Engineer: The target is a laminin G-like domain of human usherin: MKGIRFIGNGYCKFPSSTHPVNTDFTGIKASFRTKVPEGLIVFAASPGNQEEYFALQLKKGRLYFLFDPQGSPVEVTTTNDHGKQYSDGKWHEIIAIRHQAFGQITLDGIYTGSSAILNGSTVIGDNTGVFLGGLPRSYTILRKDPEIIQKGFVGCLKDVHFMKNYNPSAIWEPLDWQSSEEQINVYNSWEGC

The starting minibinder is: MRRLEAYVIKLGEDFYLIIIFDVDDGGNLTAIASVTYRGSREEAERLSAELYQAVVELLRRSQ

The predicted pose of the binder on its target:
Amino acid sequence: MKGIRFIGNGYCKFPSSTHPVNTDFTGIKASFRTKVPEGLIVFAASPGNQEEYFALQLKKGRLYFLFDPQGSPVEVTTTNDHGKQYSDGKWHEIIAIRHQAFGQITLDGIYTGSSAILNGSTVIGDNTGVFLGGLPRSYTILRKDPEIIQKGFVGCLKDVHFMKNYNPSAIWEPLDWQSSEEQINVYNSWEGC
Amino acid sequence: MRRLEAYVIKLGEDFYLIIIFDVDDGGNLTAIASVTYRGSREEAERLSAELYQAVVELLRRSQ
Repeated sequence: MKGIRFIGNGYCKFPSSTHPVNTDFTGIKASFRTKVPEGLIVFAASPGNQEEYFALQLKKGRLYFLFDPQGSPVEVTTTNDHGKQYSDGKWHEIIAIRHQAFGQITLDGIYTGSSAILNGSTVIGDNTGVFLGGLPRSYTILRKDPEIIQKGFVGCLKDVHFMKNYNPSAIWEPLDWQSSEEQINVYNSWEGC
Repeated sequence: MRRLEAYVIKLGEDFYLIIIFDVDDGGNLTAIASVTYRGSREEAERLSAELYQAVVELLRRSQ
């Protein structure tokens, strides 16, 4: 399985079981390459008012992992990379981990950041599916502060894995691209990455 | 009595995240320390145990 190319107005939707949000753990690993400094890479949220969610996005060339177990959002970015821009046309690997209200990311295996809230709330609830690369035009993001970008990702995404629960035998499960429910305006040729 | 838990999370081949959590009576976790480590699982588990003991000592000195 190689990966997929997004052109800015596309997305892939996967079943909610791809990473259920009704857990106290979130694990997302992916490699991305882009020359565009903004774009939504991963998004999943509770139905209705999107009270609970997780997301990976680029803003101003920097990668953010965001999540909200219960109305107290956490935003994680790297803090030891001297403001490195990740929209530089090179492949970068993101590993994002949430356990309860604690989040940590690792970029390129060496740059890190972490953040947490004091609130003990632990579970991101139900979701309507896991989106990669963007959202349908009819999908309205209701979350503010921090803003979730509705702009679709322009670039390539590969080696997407999820870790759904923590336990001693937990593994990184590769995304089953054939399980997608929708693939809109995406390009599965490795060429063009 | 509050207790600590150490988590060792595999990030990739020979690559681990170690977190020491303070666990309250309700099971809520507050991260006290975290570190990434490149090496074998056995080395990561050993570092986890060492970090756990260092945190115990630090908290004992603070009380």

Where do they meet?

Analyst: The binder's strands lie against a sheet on the target and its adjoining loops. Binder Ile9, Leu11, Phe15 and Leu17 cover a nonpolar patch around target Ile95 and Ile97, while binder Ile19, Phe21 and Ala31 gather around target Phe102. Backbone hydrogen bonds reach target Lys29, Gln100 and Trp172. All structures and binding effects here are computed estimates, untested by experiment.

Engineer: Is a mutant with Leu11→Ala and Phe21→Leu worth pursuing for binding?

Analyst: No, it is predicted to bind far worse. Leu11, in the binder's first strand, rests on target Ile95 and Ile97 and makes a backbone hydrogen bond to target Lys29. Phe21, in the second strand, lies against target His99 and Phe102. The mutant has no reliable modeled placement. Both replacements shrink nonpolar side chains, which plausibly leaves gaps, but their effects can't be separated.

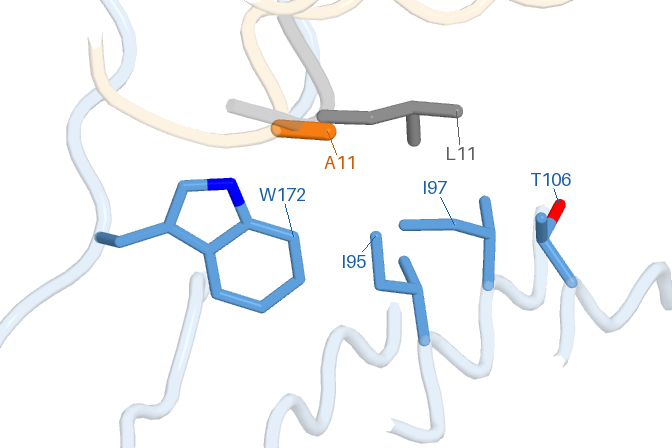
Leu11→Ala near target Ile95, Ile97, Thr106 and Trp172, with the old side chain gray, the new one orange and target residues blue. Throughout, dashed lines are the polar contacts of just the one model drawn; the discussion ignores those that don't recur across predictions.

Engineer: In what direction, if any, would Asn28→Ser move binding?

Analyst: Predicted binding stays about where it is. Asn28, in the binder's third strand, only grazes target Gln100 and Thr122, and serine just brushes Gln100. Binder Thr30 picks up contact with target Leu118, to no evident benefit. One short polar residue seems as good as the other, so the starting sequence remains the working design.

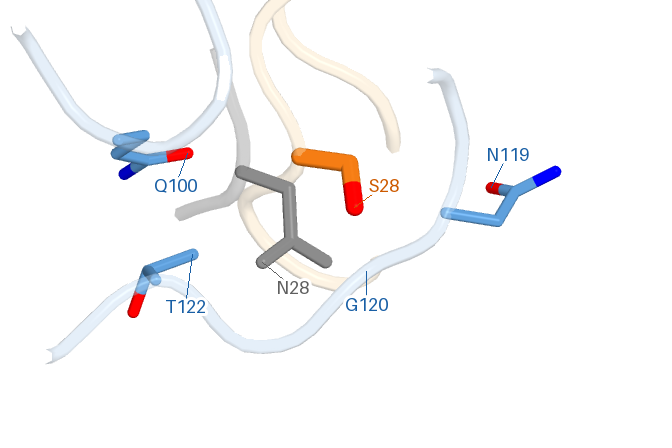
Asn28→Ser beside target Gln100, Asn119, Gly120 and Thr122.

Engineer: Is Leu29→Phe worth synthesizing if my goal is tighter binding?

Analyst: Probably not; modeled binding looks unchanged. At this third-strand position, either residue sits against target His99 and Gln100 and hydrogen-bonds to Gln100 through its backbone. Elsewhere, binder Val8 gains a backbone bond to target Tyr166, and binder Ile9 meets target Met163. The ring appears to do only what leucine already does, and leucine stays.

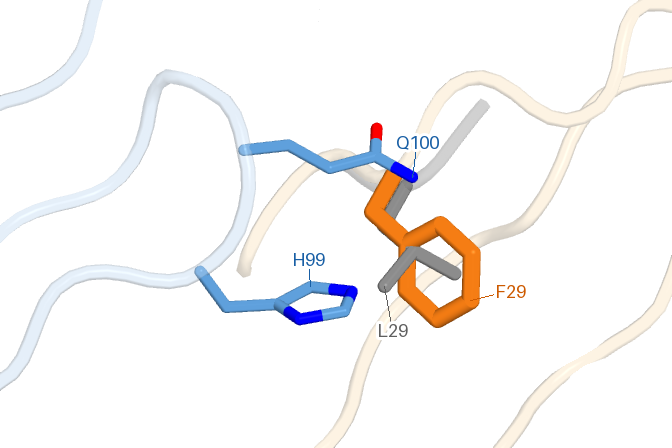
Leu29→Phe beside target His99 and Gln100.

Engineer: Say whether Gly12→Tyr with Phe15→Tyr raises binding.

Analyst: It doesn't; it lowers predicted binding sharply. Binder Gly12, in the first strand, lies at the fringe of target Lys29, and Phe15, in the second, covers target Ile95, Thr106 and Gly109. With both tyrosines, no convincing bound arrangement emerges. A bulky ring may not fit where glycine sits, or the hydroxyl at 15 may be unwelcome. This pair can't tell us which.

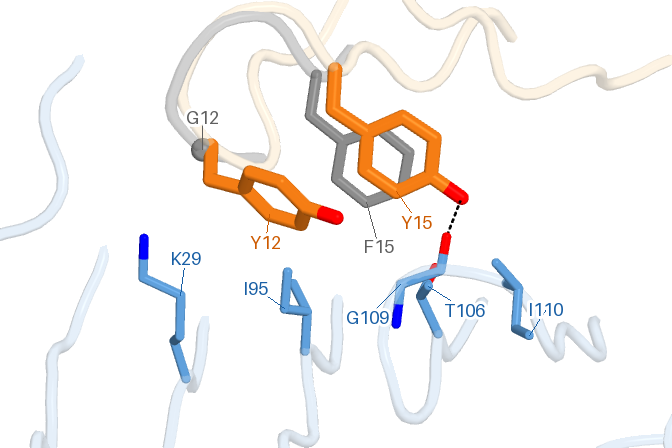
Gly12→Tyr and Phe15→Tyr with target Lys29, Ile95, Thr106, Gly109 and Ile110.

Engineer: Tighter or looser after Thr36→Tyr?

Analyst: Much looser, by prediction. Thr36, in the binder's third strand, only skims target Gln104, Thr106 and Thr112. Tyrosine hydrogen-bonds to the first two and leans on Thr112, and the Val8 backbone bond appears again. However, binder Leu11 and Leu17 both lose target Ile97, and binder Phe15 loses Thr106. The large ring seems to prop the sheets apart, trading central packing for polar contacts at the edge.

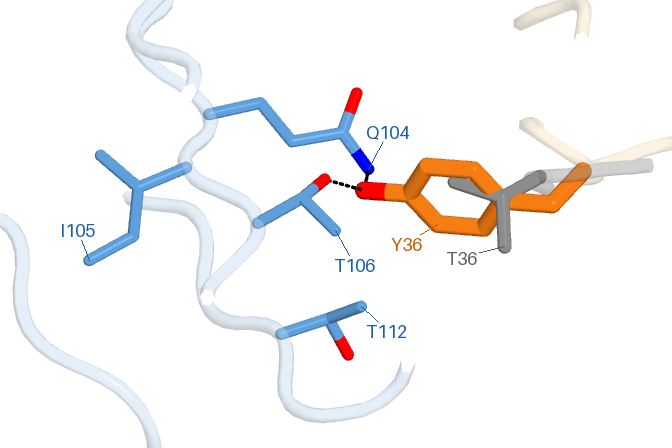
Thr36→Tyr among target Gln104, Ile105, Thr106 and Thr112.

Engineer: If Lys10→Pro were adopted, would it be worth keeping?

Analyst: Yes, predicted binding improves, and this becomes the working design. Binder position 10, in the first strand, keeps its backbone hydrogen bond to target Trp172, and proline adds packing against target Met163. Proline often disrupts strands because it lacks an amide hydrogen, but its carbonyl can still accept a bond, and its ring may hold the backbone in a useful shape. The bond from binder Val8 to target Tyr166 also forms, though it has already appeared without any improvement.

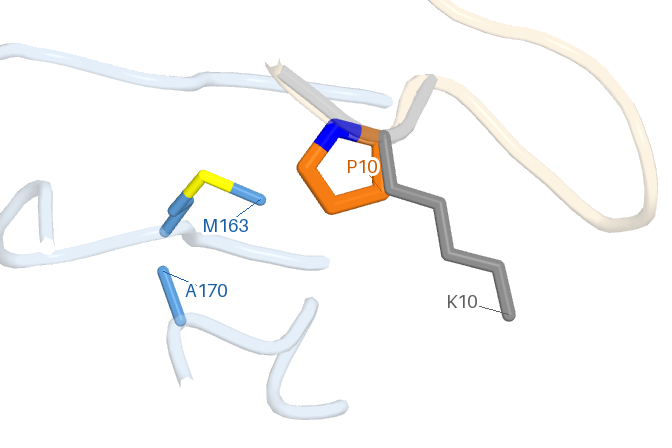
Lys10→Pro near target Met163 and Ala170.

Engineer: Is Arg41→Asn worth pursuing on top of that?

Analyst: Not for binding, which is predicted to be essentially unchanged. Arg41, in the binder's helix, has only a glancing contact with target Pro168, and asparagine makes no lasting contact. There seems little to lose here, and the working design keeps arginine.

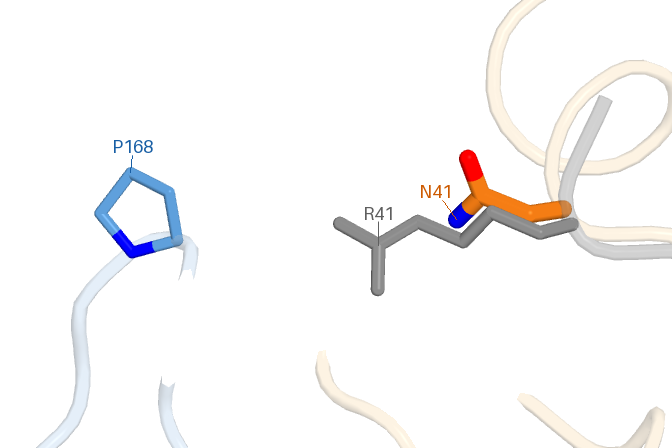
Arg41→Asn near target Pro168.

Engineer: Which way would Phe15→Tyr alone move binding?

Analyst: Steeply downward in the prediction. Like phenylalanine, tyrosine packs against target Thr106 and Gly109, and it even adds a hydrogen bond to the Gly109 backbone, so the contacts don't explain the drop. Perhaps the hydroxyl costs more to strip of water than that bond repays. This replacement could account for much of the earlier double-tyrosine result, although it doesn't clear Tyr12.

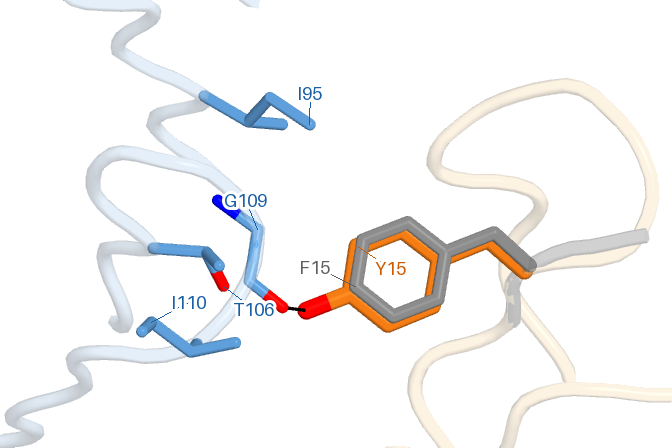
Phe15→Tyr beside target Ile95, Thr106, Gly109 and Ile110.

Engineer: Is a mutant with Tyr7→His and Asn28→Lys worth synthesizing?

Analyst: Likely so; it is predicted to bind better, and both replacements enter the working design. In the binder's first strand, His7 keeps tyrosine's packing against target His99 and Tyr166 and adds a hydrogen bond to His99. Lys28 settles against target Thr122, which asparagine hardly reaches. A smaller polar ring and a longer side chain could each help, and this mutant doesn't divide the credit.

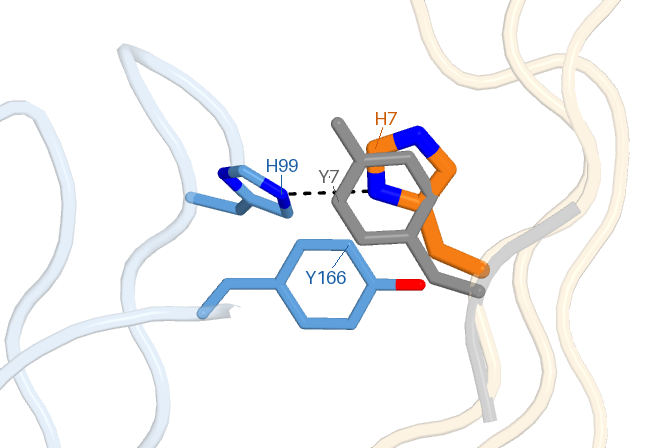
Tyr7→His beside target His99 and Tyr166.

Engineer: Say whether Ser62→Ala raises binding.

Analyst: It doesn't; computed binding is flat. Position 62 is near the end of the binder's helix, where neither residue makes steady contact with the target. Alanine generally suits helices, but no benefit shows here, so serine stays.

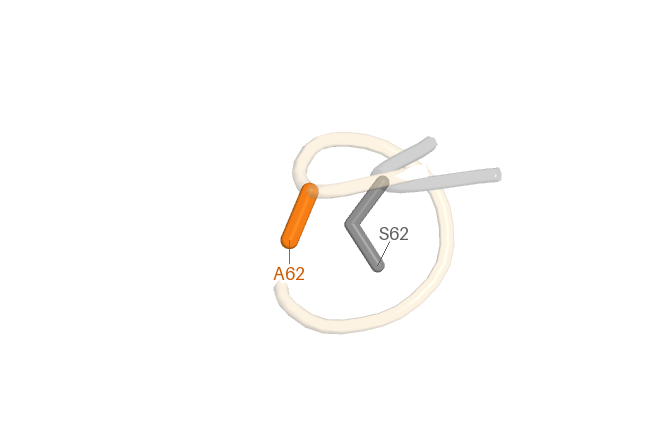
Ser62→Ala, with no target residue close enough to be drawn.

Engineer: Tighter or looser after Thr36→Val?

Analyst: Neither, really, in the model. Valine rests against target Thr112 in place of threonine's faint contacts with Gln104, Thr106 and Thr112. It is about threonine's size and, unlike tyrosine, leaves the central packing intact. That suggests size matters more than polarity here. The working design keeps Thr36.

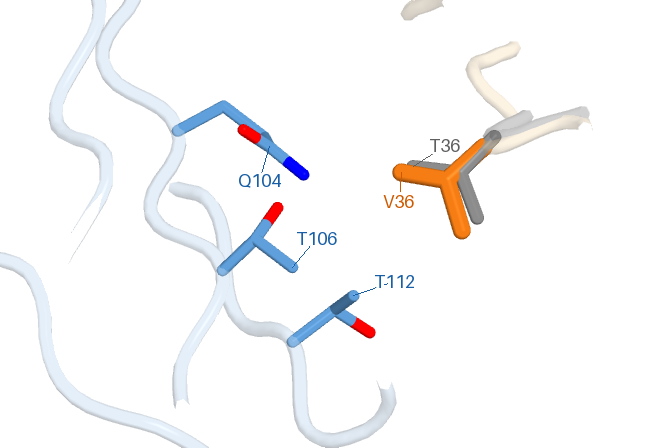
Thr36→Val near target Gln104, Thr106 and Thr112.

Engineer: Would Val8→Trp, Ile19→Met and Leu29→Lys together be worth keeping?

Analyst: Yes, modeled binding improves, and all three join the working design. Binder Val8, in the first strand, scarcely meets target Tyr166, whereas Trp8 lies against target Pro168, a common pairing of aromatic and proline rings. Met19, in the second strand, takes over isoleucine's contact with target Phe102. Binder Lys29 preserves leucine's packing and backbone bond while adding a hydrogen bond to target His99.

The first strand's contacts shift too. Binder His7 hydrogen-bonds to target Tyr166, Ile9 trades target Phe25 for Asn167, and Pro10 trades target Met163 for Pro168. A closer fit to that loop may contribute, but no single replacement can claim the gain.

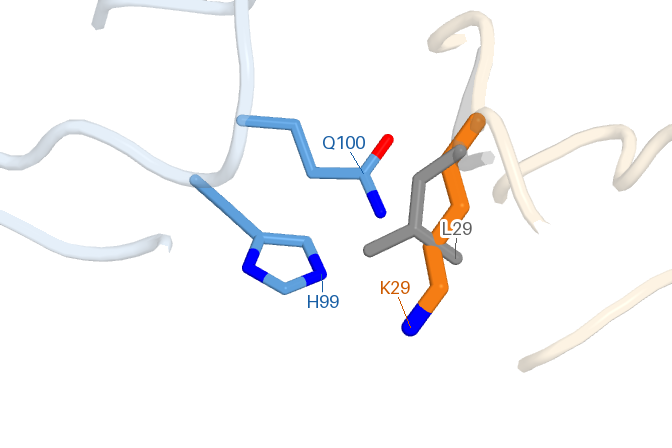
Leu29→Lys beside target His99 and Gln100.

Engineer: Is the reversion Lys28→Asn worth pursuing?

Analyst: No, it is predicted to bind worse. In the current working design, binder Lys28 hydrogen-bonds to the backbone of target Asn119 and Gly120. Asparagine loses those bonds and only brushes Gln100, Gly120 and Thr122. This isolates a contribution from Lys28, probably because it is long enough to bring its amino group to the loop's carbonyls. That also fits short serine offering no gain.

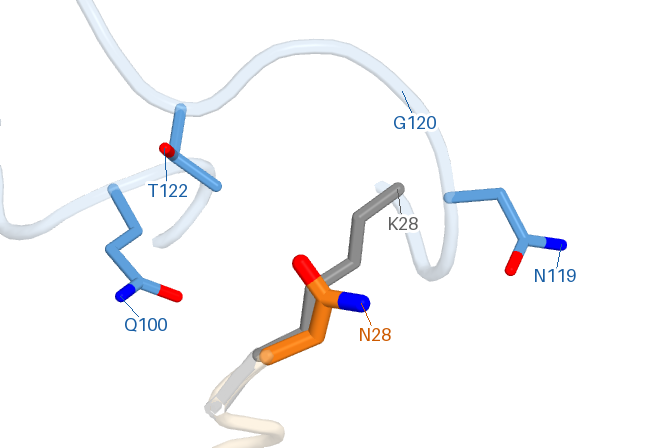
Lys28→Asn beside target Gln100, Asn119, Gly120 and Thr122.

Engineer: Where would Trp8→Val, Lys29→Arg and Val35→Glu together take binding?

Analyst: Far downward, according to the prediction. Valine gives up Trp8's contact with target Pro168. Arg29 keeps the packing and backbone bond but lacks lysine's hydrogen bond to target His99. Position 35, in the binder's third strand, has no steady target contact either way, though glutamate could weaken the strand itself.

Binder Ile9 returns from target Asn167 to Phe25, Pro10 loses target Pro168 and Ala170, and Leu11 gains a backbone bond to target Trp172. A weaker hold on the Pro168 loop is one plausible cause, but the three effects are entangled. None is carried forward.

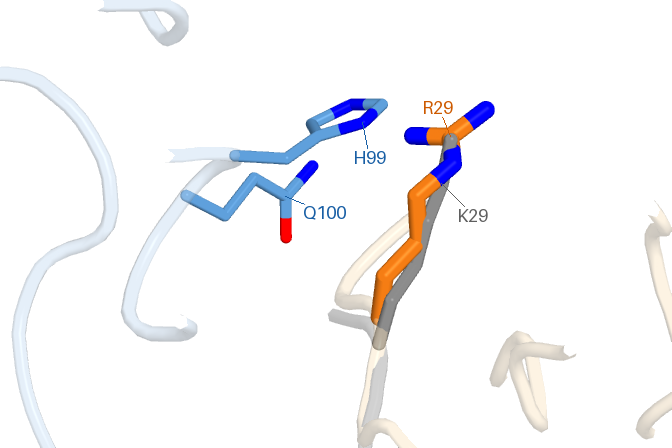
Lys29→Arg beside target His99 and Gln100.

Engineer: Is Phe15→Ser with Arg38→Gly worth synthesizing?

Analyst: No, it is expected to bind much worse. Serine loses Phe15's packing on target Thr106 and Gly109, and glycine removes the hydrogen bond from third-strand Arg38 to the Gly109 backbone. Farther away, binder His7 loses packing and binder Lys29 its hydrogen bond at target His99, while binder Lys28 loses target Asn119. New contacts from the first strand to target Phe25, Met163 and Trp172 don't compensate. Releasing one edge may unsettle the whole interface, though neither replacement can be blamed alone.

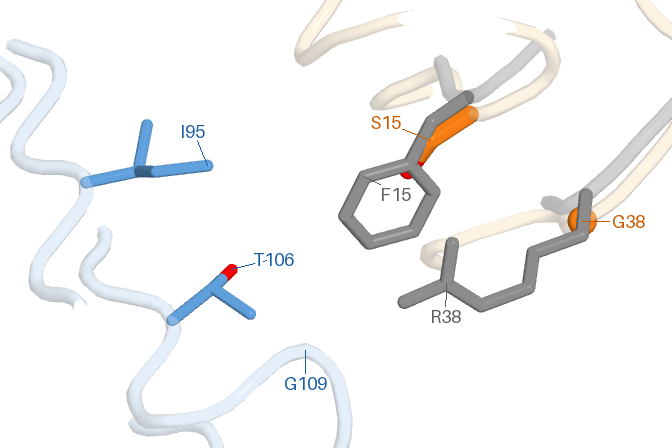
Phe15→Ser and Arg38→Gly near target Ile95, Thr106 and Gly109.

Engineer: Which design comes out best overall?

Analyst: The one carrying Tyr7→His, Val8→Trp, Lys10→Pro, Ile19→Met, Asn28→Lys and Leu29→Lys. It has a confidently modeled interface and is predicted to bind far better than the start. Its sequence is: MRRLEAHWIPLGEDFYLIMIFDVDDGGKKTAIASVTYRGSREEAERLSAELYQAVVELLRRSQ

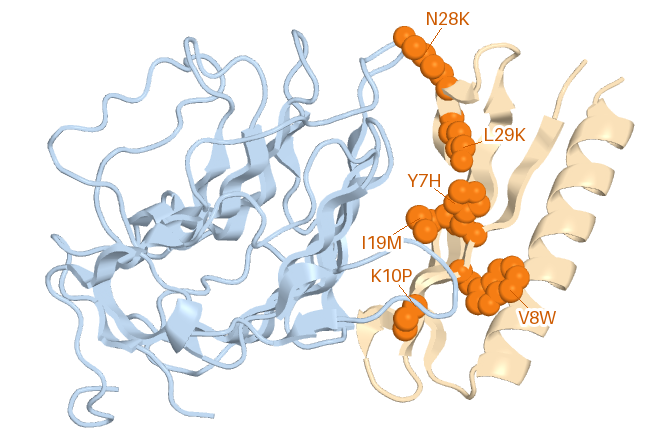
The whole final complex, with the target pale blue, the binder pale orange and side chains that differ from the start as orange spheres.

Engineer: So what does this target want from a binder?

Analyst: The predictions favor a closely fitted nonpolar center, with binder Ile9, Leu11 and Leu17 over target Ile95 and Ile97, Phe15 against target Thr106 and Gly109, and Met19, Phe21 and Ala31 around target Phe102. Backbone bonds from binder positions 10, 11, 27 and 29 hold the strands in place, and Arg38 reaches the target's Gly109 backbone.

At the rim, they favor a rigid proline at binder position 10 and a long hydrogen-bond donor, lysine, at 28, each supported by a single replacement. Binder His7 and Lys29 near target His99, and Trp8 on target Pro168, have support only in combinations.

They disfavor tyrosine at binder positions 15 and 36, and, less separably, shrinking Leu11 with Phe21 or Phe15 with Arg38. The replacements at 41 and 62 offer little. Above all, avoid buying an extra hydrogen bond at the expense of the central packing.